A lone phenylalanine, set in a β-strand among leucines, isoleucines and valines, marks this site on a bacterial ATP-binding protein. Nearby loops add a glycine and two acidic residues. The binder is a nanobody (VHH). All structures and binding effects described here are computed, and none has been measured.

Target sequence: MQQGESLTLEFKSDAKCLPDCDLIAAVVSLANTNGGSLILGVEGSGEVTGLHRKHQSMQGLSAFIANKTTPPVFVEVIGHQLDDCTIAQIIVQKSRQLISTSEDLLQHRRFVVA

Starting nanobody: QVQLVESGGGLVQAGDSLTLSCAASGRSISTYAMGWFRQHPGKEREFVASILRNVDLAYYADSVKGRFTISRDDVKNMVYLQMNSLKPEDTAVYYCAAKRRVSFGTGAEDYDYWGQGTQVTVSS

Computed backbone of the complex, before any changes:
């Protein structure tokens, strides 16, 4: 039992290789609401379908998410091996600050600094 | 075939805690996703919590999040429901259930094996 963690699970299918932007949007949504876990490889219905073969490694995912969020969101990533597939749990703490994507910050800076 | 027997129900006061147990026999629960459901008087069974096999990853109904915790002990062939901060609206018969399919599905129709239930009554 994880003490002090939100018990909310948000499911995202990875059957068609979830795009990076959709992953970041889901993390930002959790961080800006109540926190929880983003579960990759589970359909909205709750069916376990597993990670896409291109997403079998979770190495670097935490750093990727931090680089794409402003202020950076630091997550914990846990892989779960089930019978014939793997799912990923991305644990997202609720943020005290409003989180946005780093791309929004970069676009704003272009208009201010030439 | 797995047989499921719930225990630990009873009469408690609002705000109290209670732990339900589900003893499984016949087969190891390690091959099943496990869940808890409850049935209020005159209502259909409703989903409370589920836990996947082989991992401690659990899913909860919104009405119990933060108050209830499902767990499993595959060595002892047991499933537990820790219920904290109980409310009168938690009064129900609680059922342990098992299914072979590894899913977080909340439908009672997806579960193949059921216990006979244990009554929990929460007085105000």
């Amino acid at each position: 039992m994880q003490q002090g963690e939100s018990l909310t699970l948000e499911f995202k299918s990875d059957a068609k290789c979830l795009p990076d932007c959709d992953l970041i949007a889901a993390v930002v949504s959790l961080a800006n609401t109540n926190g929880g876990s983003l579960i990759l490889g589970v359909e909205g219905s709750g069916e376990v379908t597993g990670l896409h073969r291109k997403h079998q490694s979770m190495q670097g995912l935490s750093a990727f998410i931090a680089n794409k969020t402003t202020p950076p969101v630091f997550v914990e990533v846990i892989g779960h091996q089930l019978d014939d597939c793997t799912i990923a749990q991305i644990i997202v703490q609720k943020s005290r600050q409003l989180i946005s994507t780093s791309e929004d910050l970069l676009q704003h800076r272009r208009f201010v600094v030439a | 075939q797995v047989q499921l027997v719930e225990s630990g129900g009873g009469l408690v006061q609002a705000g109290d805690s209670l732990t339900l147990s589900c003893a499984a026999s016949g087969r190891s629960i390690s091959t099943y996703a496990m869940g808890w459901f409850r049935q209020h008087p005159g209502k259909e069974r409703e989903f409370v919590a589920s836990i996947l096999r082989n991992v401690d990853l659990a899913y909860y109904a919104d009405s119990v999040k933060g108050r209830f915790t499902i767990s499993r002990d595959d060595v002892k062939n047991m499933v537990y429901l820790q219920m904290n901060s109980l409310k009168p609206e938690d009064t129900a018969v609680y059922y342990c259930a098992a299914k072979r399919r590894v899913s977080f599905g909340t439908g009672a129709e997806d579960y193949d094996y059921w216990g006979q239930g244990t009554q929990v009554t929460v007085s105000s």

Residues are numbered sequentially along each chain, without an antibody numbering scheme. In the starting model, the binder's CDR3 loop sets Phe104 against target Phe11 and its neighbors, Val102 against target Val48, and Arg101 in a salt bridge with target Glu47. In CDR2, Leu52, Val55, Leu57 and Tyr59 together cover target Leu9, Phe11, Ile39, His80 and Leu82, while Arg53 pairs with target Asp83. Each mutant is made from the current lead, initially this design.

## Mutant 1: F104Q

Q: What happens to binding in the F104Q mutant?

A: It is predicted to go down. Binder Phe104 rests against target Leu9, Phe11, Val42 and Gly46, and its backbone hydrogen-bonds to that of Gly46. With glutamine, no reliable bound arrangement emerges. A polar amide probably makes a poor substitute for the ring on this greasy patch.

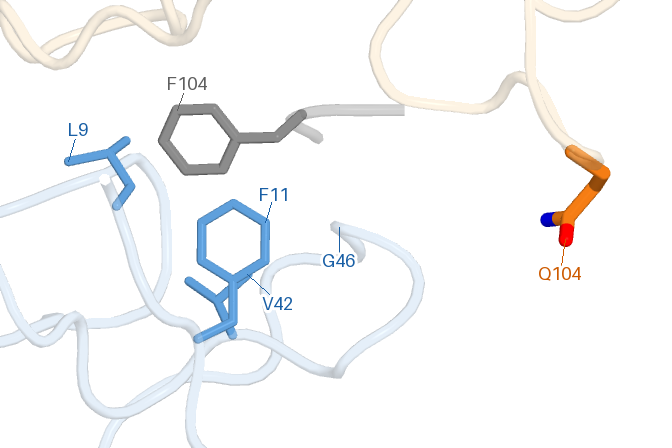
F104Q overlaid on the earlier pose, with the old side chain gray, the new one orange, and target Leu9, Phe11, Val42 and Gly46 blue. Throughout, dashed lines are the polar contacts of just the one model drawn; the text goes by what most predictions agree on, which may be fewer bonds.

## Mutant 2: S103P

Q: What is the verdict on S103P?

A: Detrimental, by prediction. Ser103 in CDR3 only grazes target Gly46, Glu47 and Val48, yet the proline mutant cannot be placed with confidence. Proline restricts the backbone and removes its amide hydrogen, which may distort the loop beside binder Phe104.

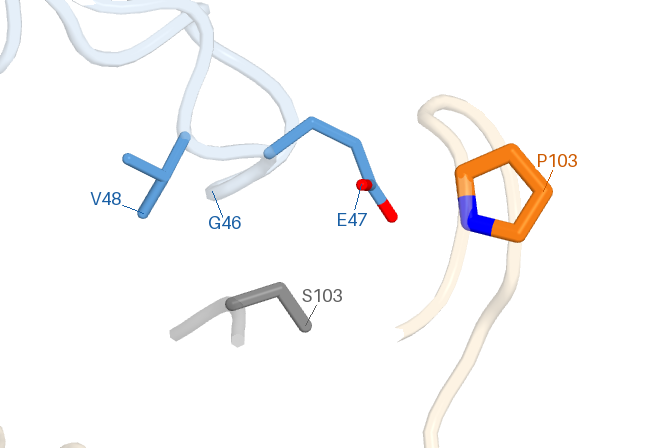
S103P overlaid on the earlier pose, beside target Gly46, Glu47 and Val48.

## Mutant 3: G105L

Q: Would G105L be preferred over the current lead for engaging the target?

A: No, the lead is expected to bind better. Gly105 in CDR3 brushes target Ser45 and Gly46, and leucine leaves the binding mode uncertain. A branched hydrocarbon may be ill suited to this polar target loop.

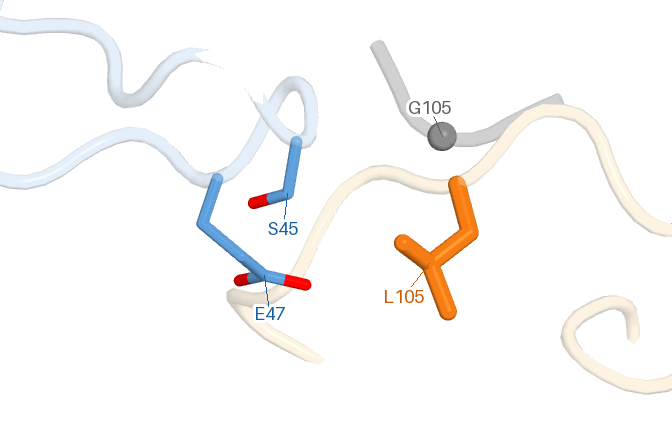
G105L overlaid on the earlier pose, near target Ser45 and Glu47.

## Mutant 4: G105R

Q: Would swapping the current lead for G105R improve our hit against the target?

A: Yes, a large predicted improvement. Where glycine hardly reaches the target, binder Arg105 lies against target Gly46 and forms a salt bridge with Glu47. A long, positive side chain appears to suit this acidic loop, enough to outweigh the lost contact between binder Val102 and target Val48. The G105R mutant becomes the current lead.

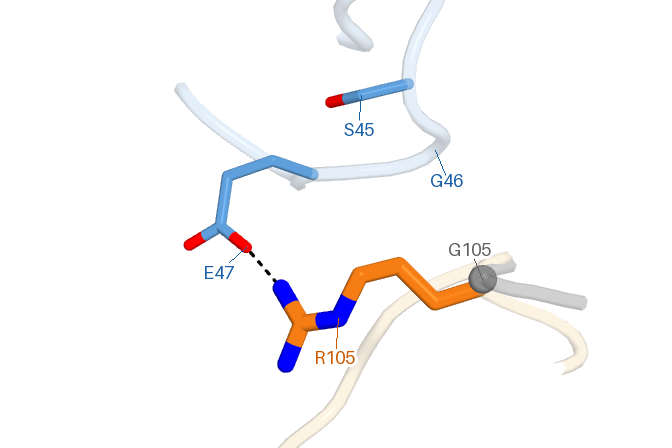
G105R with target Ser45, Gly46 and Glu47.

## Mutant 5: V55S

Q: How does binding respond to V55S?

A: It likely stays put, according to the model. Val55 in CDR2 leans on target Leu82, whereas serine hydrogen-bonds to target His80. Binder Leu57 also gains contact with His80, and binder Phe104 with target Ile39. The gains and the loss seem to cancel, and the mutation is not kept.

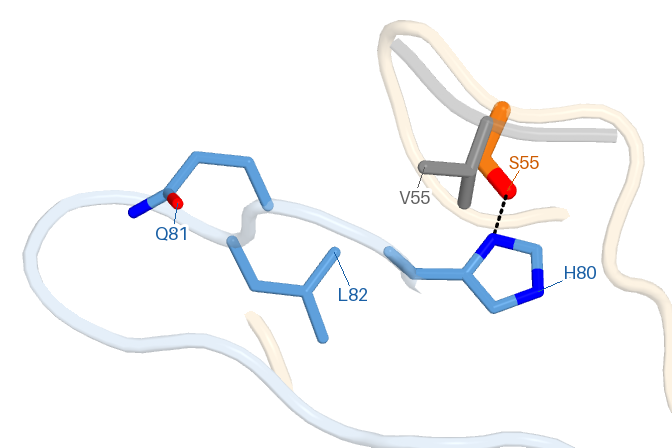
V55S with target His80, Gln81 and Leu82.

## Mutant 6: A108P

Q: Verdict on A108P?

A: Neutral for predicted binding. Neither alanine nor proline at this CDR3 position keeps a steady contact with the target, which probably explains the indifference. The current lead retains alanine.

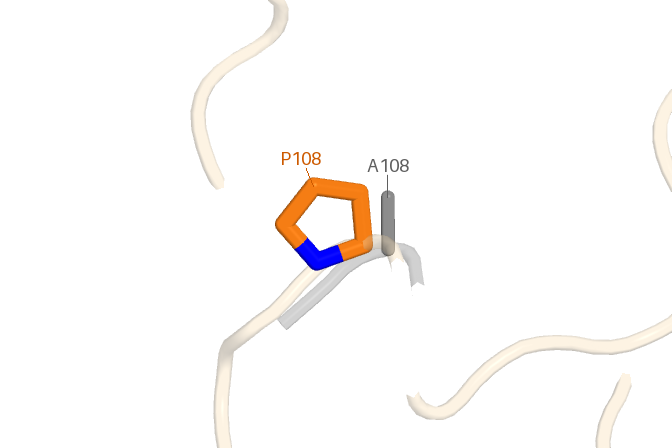
A108P, with no target residue close enough to draw.

## Mutant 7: F104Y

Q: Would F104Y be a better choice than the current lead?

A: No, the lead is predicted to bind far better. In the lead, Phe104 nestles among target Leu9, Phe11, Val42, Gly46, Val48 and Ile87, keeping its backbone hydrogen bond. Tyrosine adds only a hydroxyl, yet gives no dependable placement. The pocket may lack room or a polar partner for that group.

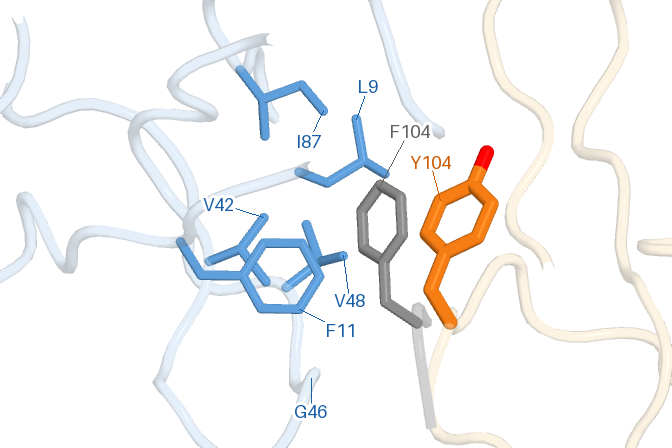
F104Y overlaid on the earlier pose, among target Leu9, Phe11, Val42, Gly46, Val48 and Ile87.

## Mutant 8: F104L

Q: Would replacing the current lead with F104L improve our hit?

A: No, a large computed setback. The pocket contacts of binder Phe104 give way to an uncertain complex. Leucine is hydrophobic too, so greasiness alone seems insufficient, and the reach and flat face of the ring probably matter.

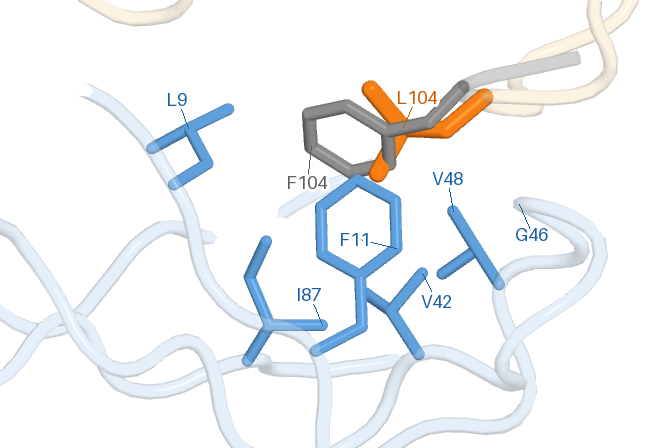
F104L with target Leu9, Phe11, Val42, Gly46, Val48 and Ile87.

## Mutant 9: F104T

Q: What happens to binding with F104T?

A: It is expected to fall sharply, and the nanobody has no convincing position on the target. Threonine is short, β-branched and partly polar, so it presumably cannot span the target pocket from Leu9 to Ile87 as phenylalanine does.

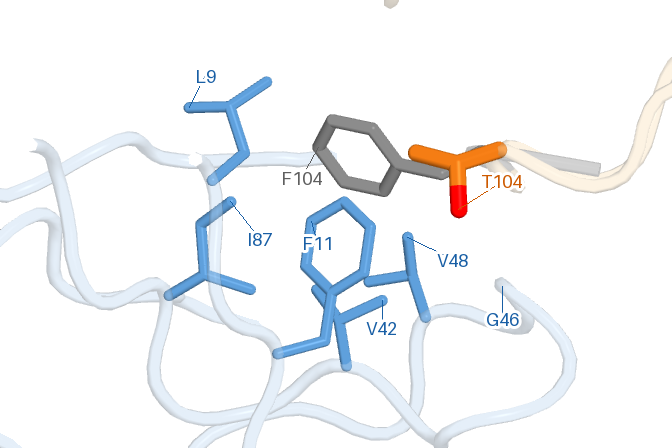
F104T with target Leu9, Phe11, Val42, Gly46, Val48 and Ile87.

## Mutant 10: F104H

Q: What is the verdict on F104H?

A: Strongly detrimental, by prediction. Histidine keeps a flat ring at binder position 104, but yields no trustworthy contacts to replace those of phenylalanine. Its ring is smaller and its nitrogens seek hydrogen bonds, a likely mismatch with the target's nonpolar side chains here.

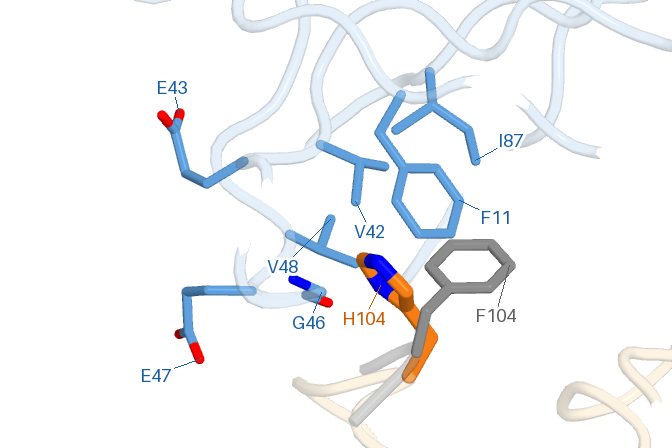
F104H overlaid on the earlier pose, with target Phe11, Val42, Glu43, Gly46, Glu47, Val48 and Ile87.

## Mutant 11: L52F

Q: Would L52F be preferred over the current lead?

A: No, the lead has better modelled binding. Leu52 in CDR2 only skims target Leu82 in the lead, while phenylalanine presses against it. The contacts do not explain the decline, but they show that closer contact need not mean a better design.

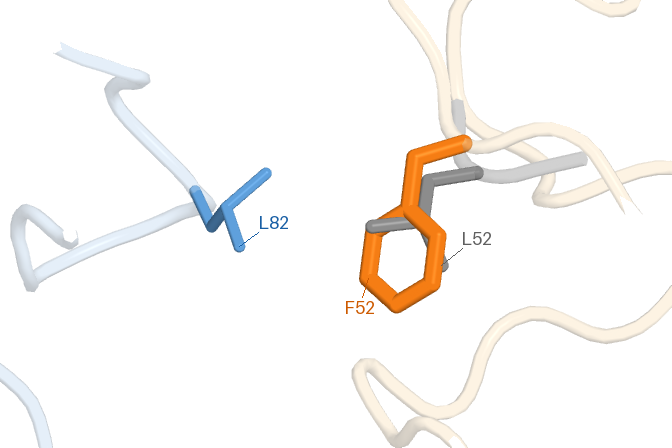
L52F beside target Leu82.

## Mutant 12: R101I

Q: Would trading the current lead for R101I improve our hit?

A: No, a major predicted setback. Arg101 in CDR3 makes only glancing contact with target Glu47 in the lead, yet isoleucine leaves the complex unsettled. Losing a positive charge near an acidic residue may be responsible, or the branched side chain may alter the loop's shape.

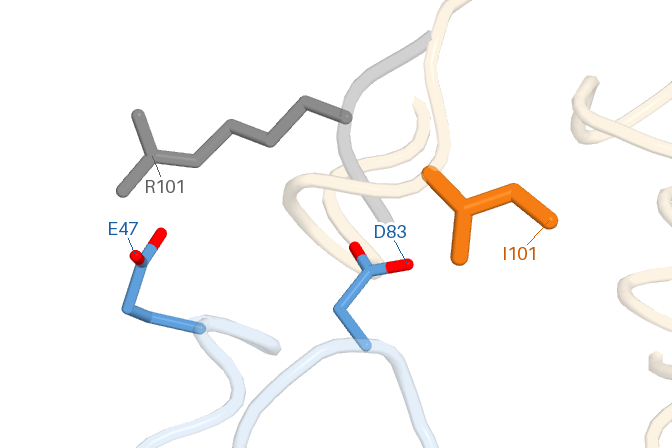
R101I overlaid on the earlier pose, with target Glu47 and Asp83.

## Mutant 13: R105Y

Q: What does R105Y do to binding?

A: Predicted binding goes down. Binder Tyr105 lies against target Ser45 and Glu47, giving up arginine's contact with Gly46 and its salt bridge to Glu47. Elsewhere, binder Leu57 picks up target His80 and Ile87, while binder Val55 loses target Leu82. Taken with the leucine result, this suggests that charge serves position 105 better than bulk alone.

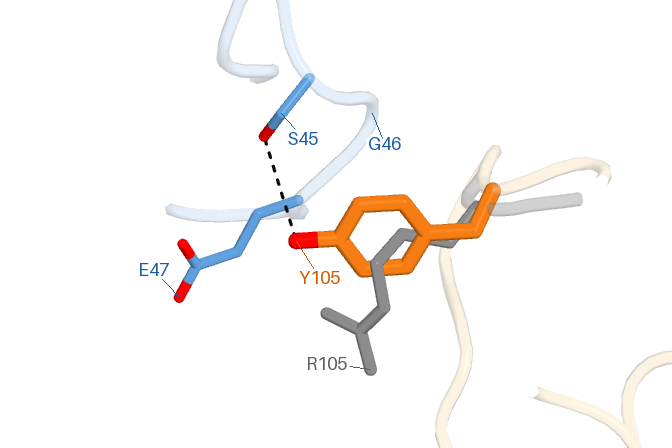
R105Y with target Ser45, Gly46 and Glu47.

## Mutant 14: A58V

Q: Verdict on A58V?

A: Detrimental, as modelled. Ala58 in CDR2 scarcely reaches target Leu9, and the same holds for valine, although binder Phe104 gains contact with target Ile39. These contacts do not account for the loss. Valine's preference for an extended backbone may not match the local shape.

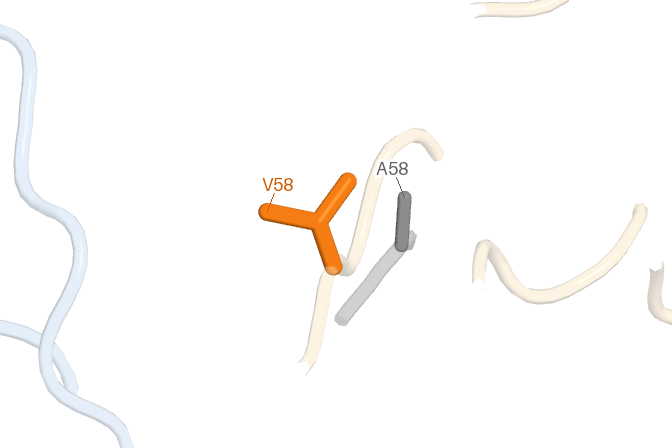
A58V, with no target residue near enough to show.

## Mutant 15: F104M

Q: Would F104M be favored over the current lead for engaging the target?

A: No, the lead is computed to bind far better. Binder Met104 keeps the backbone hydrogen bond and the contacts with target Phe11, Val42 and Gly46, but loses Leu9, Val48 and Ile87. A slender, flexible chain appears to fill only part of the space that the ring occupies.

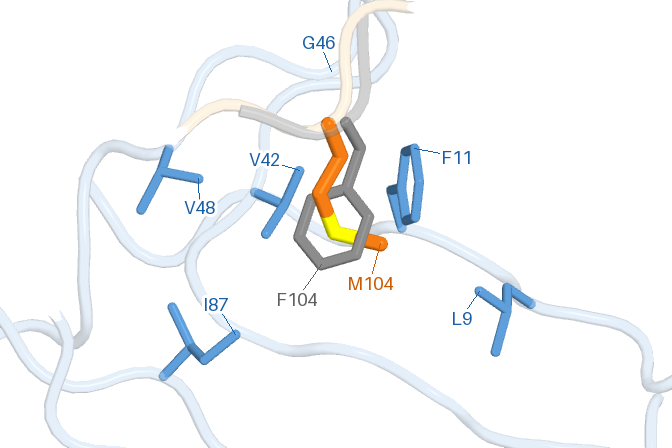
F104M with target Leu9, Phe11, Val42, Gly46, Val48 and Ile87.

## Mutant 16: L52V

Q: Would swapping the current lead for L52V improve our hit?

A: No, the prediction is a lateral change. Binder Val52 settles against target Leu82, which leucine only brushes. As with phenylalanine here, firmer contact brings no benefit, though the smaller residue is tolerated. Leucine stays.

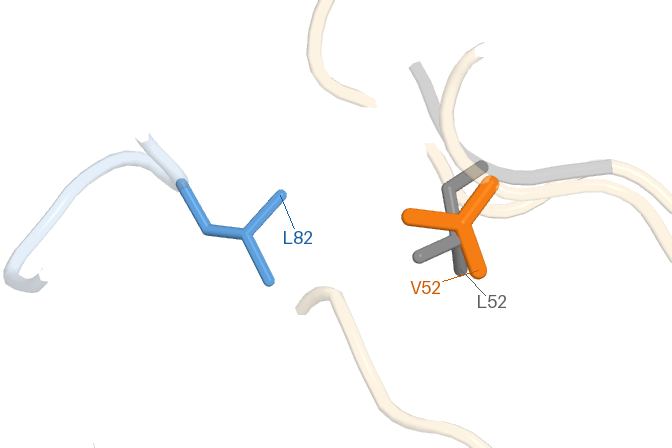
L52V beside target Leu82.

## Mutant 17: A58P

Q: What happens to binding in the A58P mutant?

A: It is predicted to rise substantially. Like alanine, binder Pro58 makes only faint contact with target Leu9, so direct contacts do not explain the gain. Proline may hold the backbone between binder Leu57 and Tyr59 in a useful shape, which neither alanine nor valine would enforce. The mutation is kept.

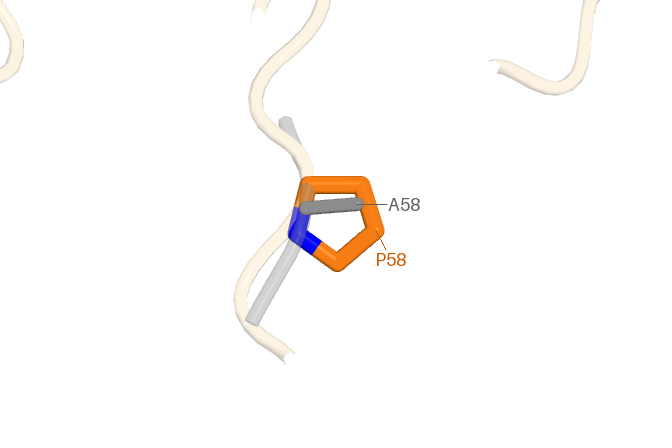
A58P, with no target residue close enough to draw.

## The resulting design

The best design is G105R+A58P. Its predicted binding is far better than that of the starting nanobody, and its interface is modelled with confidence.

Final nanobody: QVQLVESGGGLVQAGDSLTLSCAASGRSISTYAMGWFRQHPGKEREFVASILRNVDLPYYADSVKGRFTISRDDVKNMVYLQMNSLKPEDTAVYYCAAKRRVSFRTGAEDYDYWGQGTQVTVSS

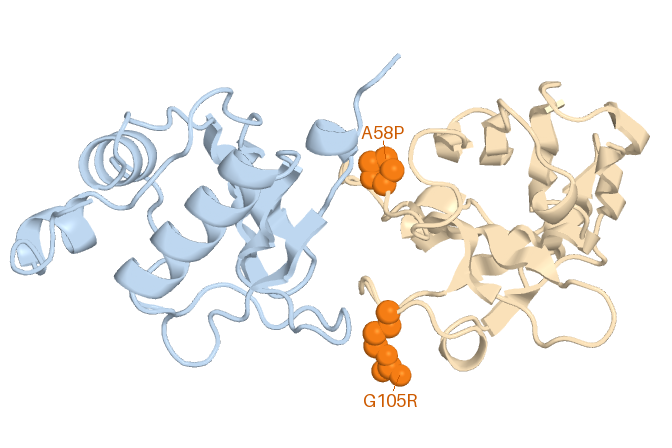
The whole final complex, with the target pale blue, the binder pale orange, and the side chains changed by G105R+A58P as orange spheres.

## What this target wants

Above all, the predictions favor phenylalanine at binder position 104. In the final model it sits among target Leu9, Phe11, Val42 and Val48, with a backbone hydrogen bond to Gly46. Every replacement tried, whether polar, aliphatic or aromatic, fares worse.

They also favor arginine at binder positions 101 and 105, near target Glu47. The salt bridge shifts between models: in the final one Arg101 makes it, while Arg105 rests on target Gly46. Binder Arg53 pairs with target Asp83, though no mutant tests it.

Mostly hydrophobic contacts complete the interface. Binder Val55 meets target His80 and Leu82, binder Leu57 meets target Ile39, His80 and Gln89, and binder Tyr59 covers target Leu9 and Phe11. Binder Val102 and framework Lys65 reach target Leu82 and Leu7, respectively. Serine at binder position 55 and valine at 52 are tolerated.

Proline's value depends on its place in the binder: it is favored at 58, neutral at 108 and disfavored at 103. The predictions also argue against phenylalanine at 52, valine at 58, isoleucine at 101, and leucine or tyrosine at 105.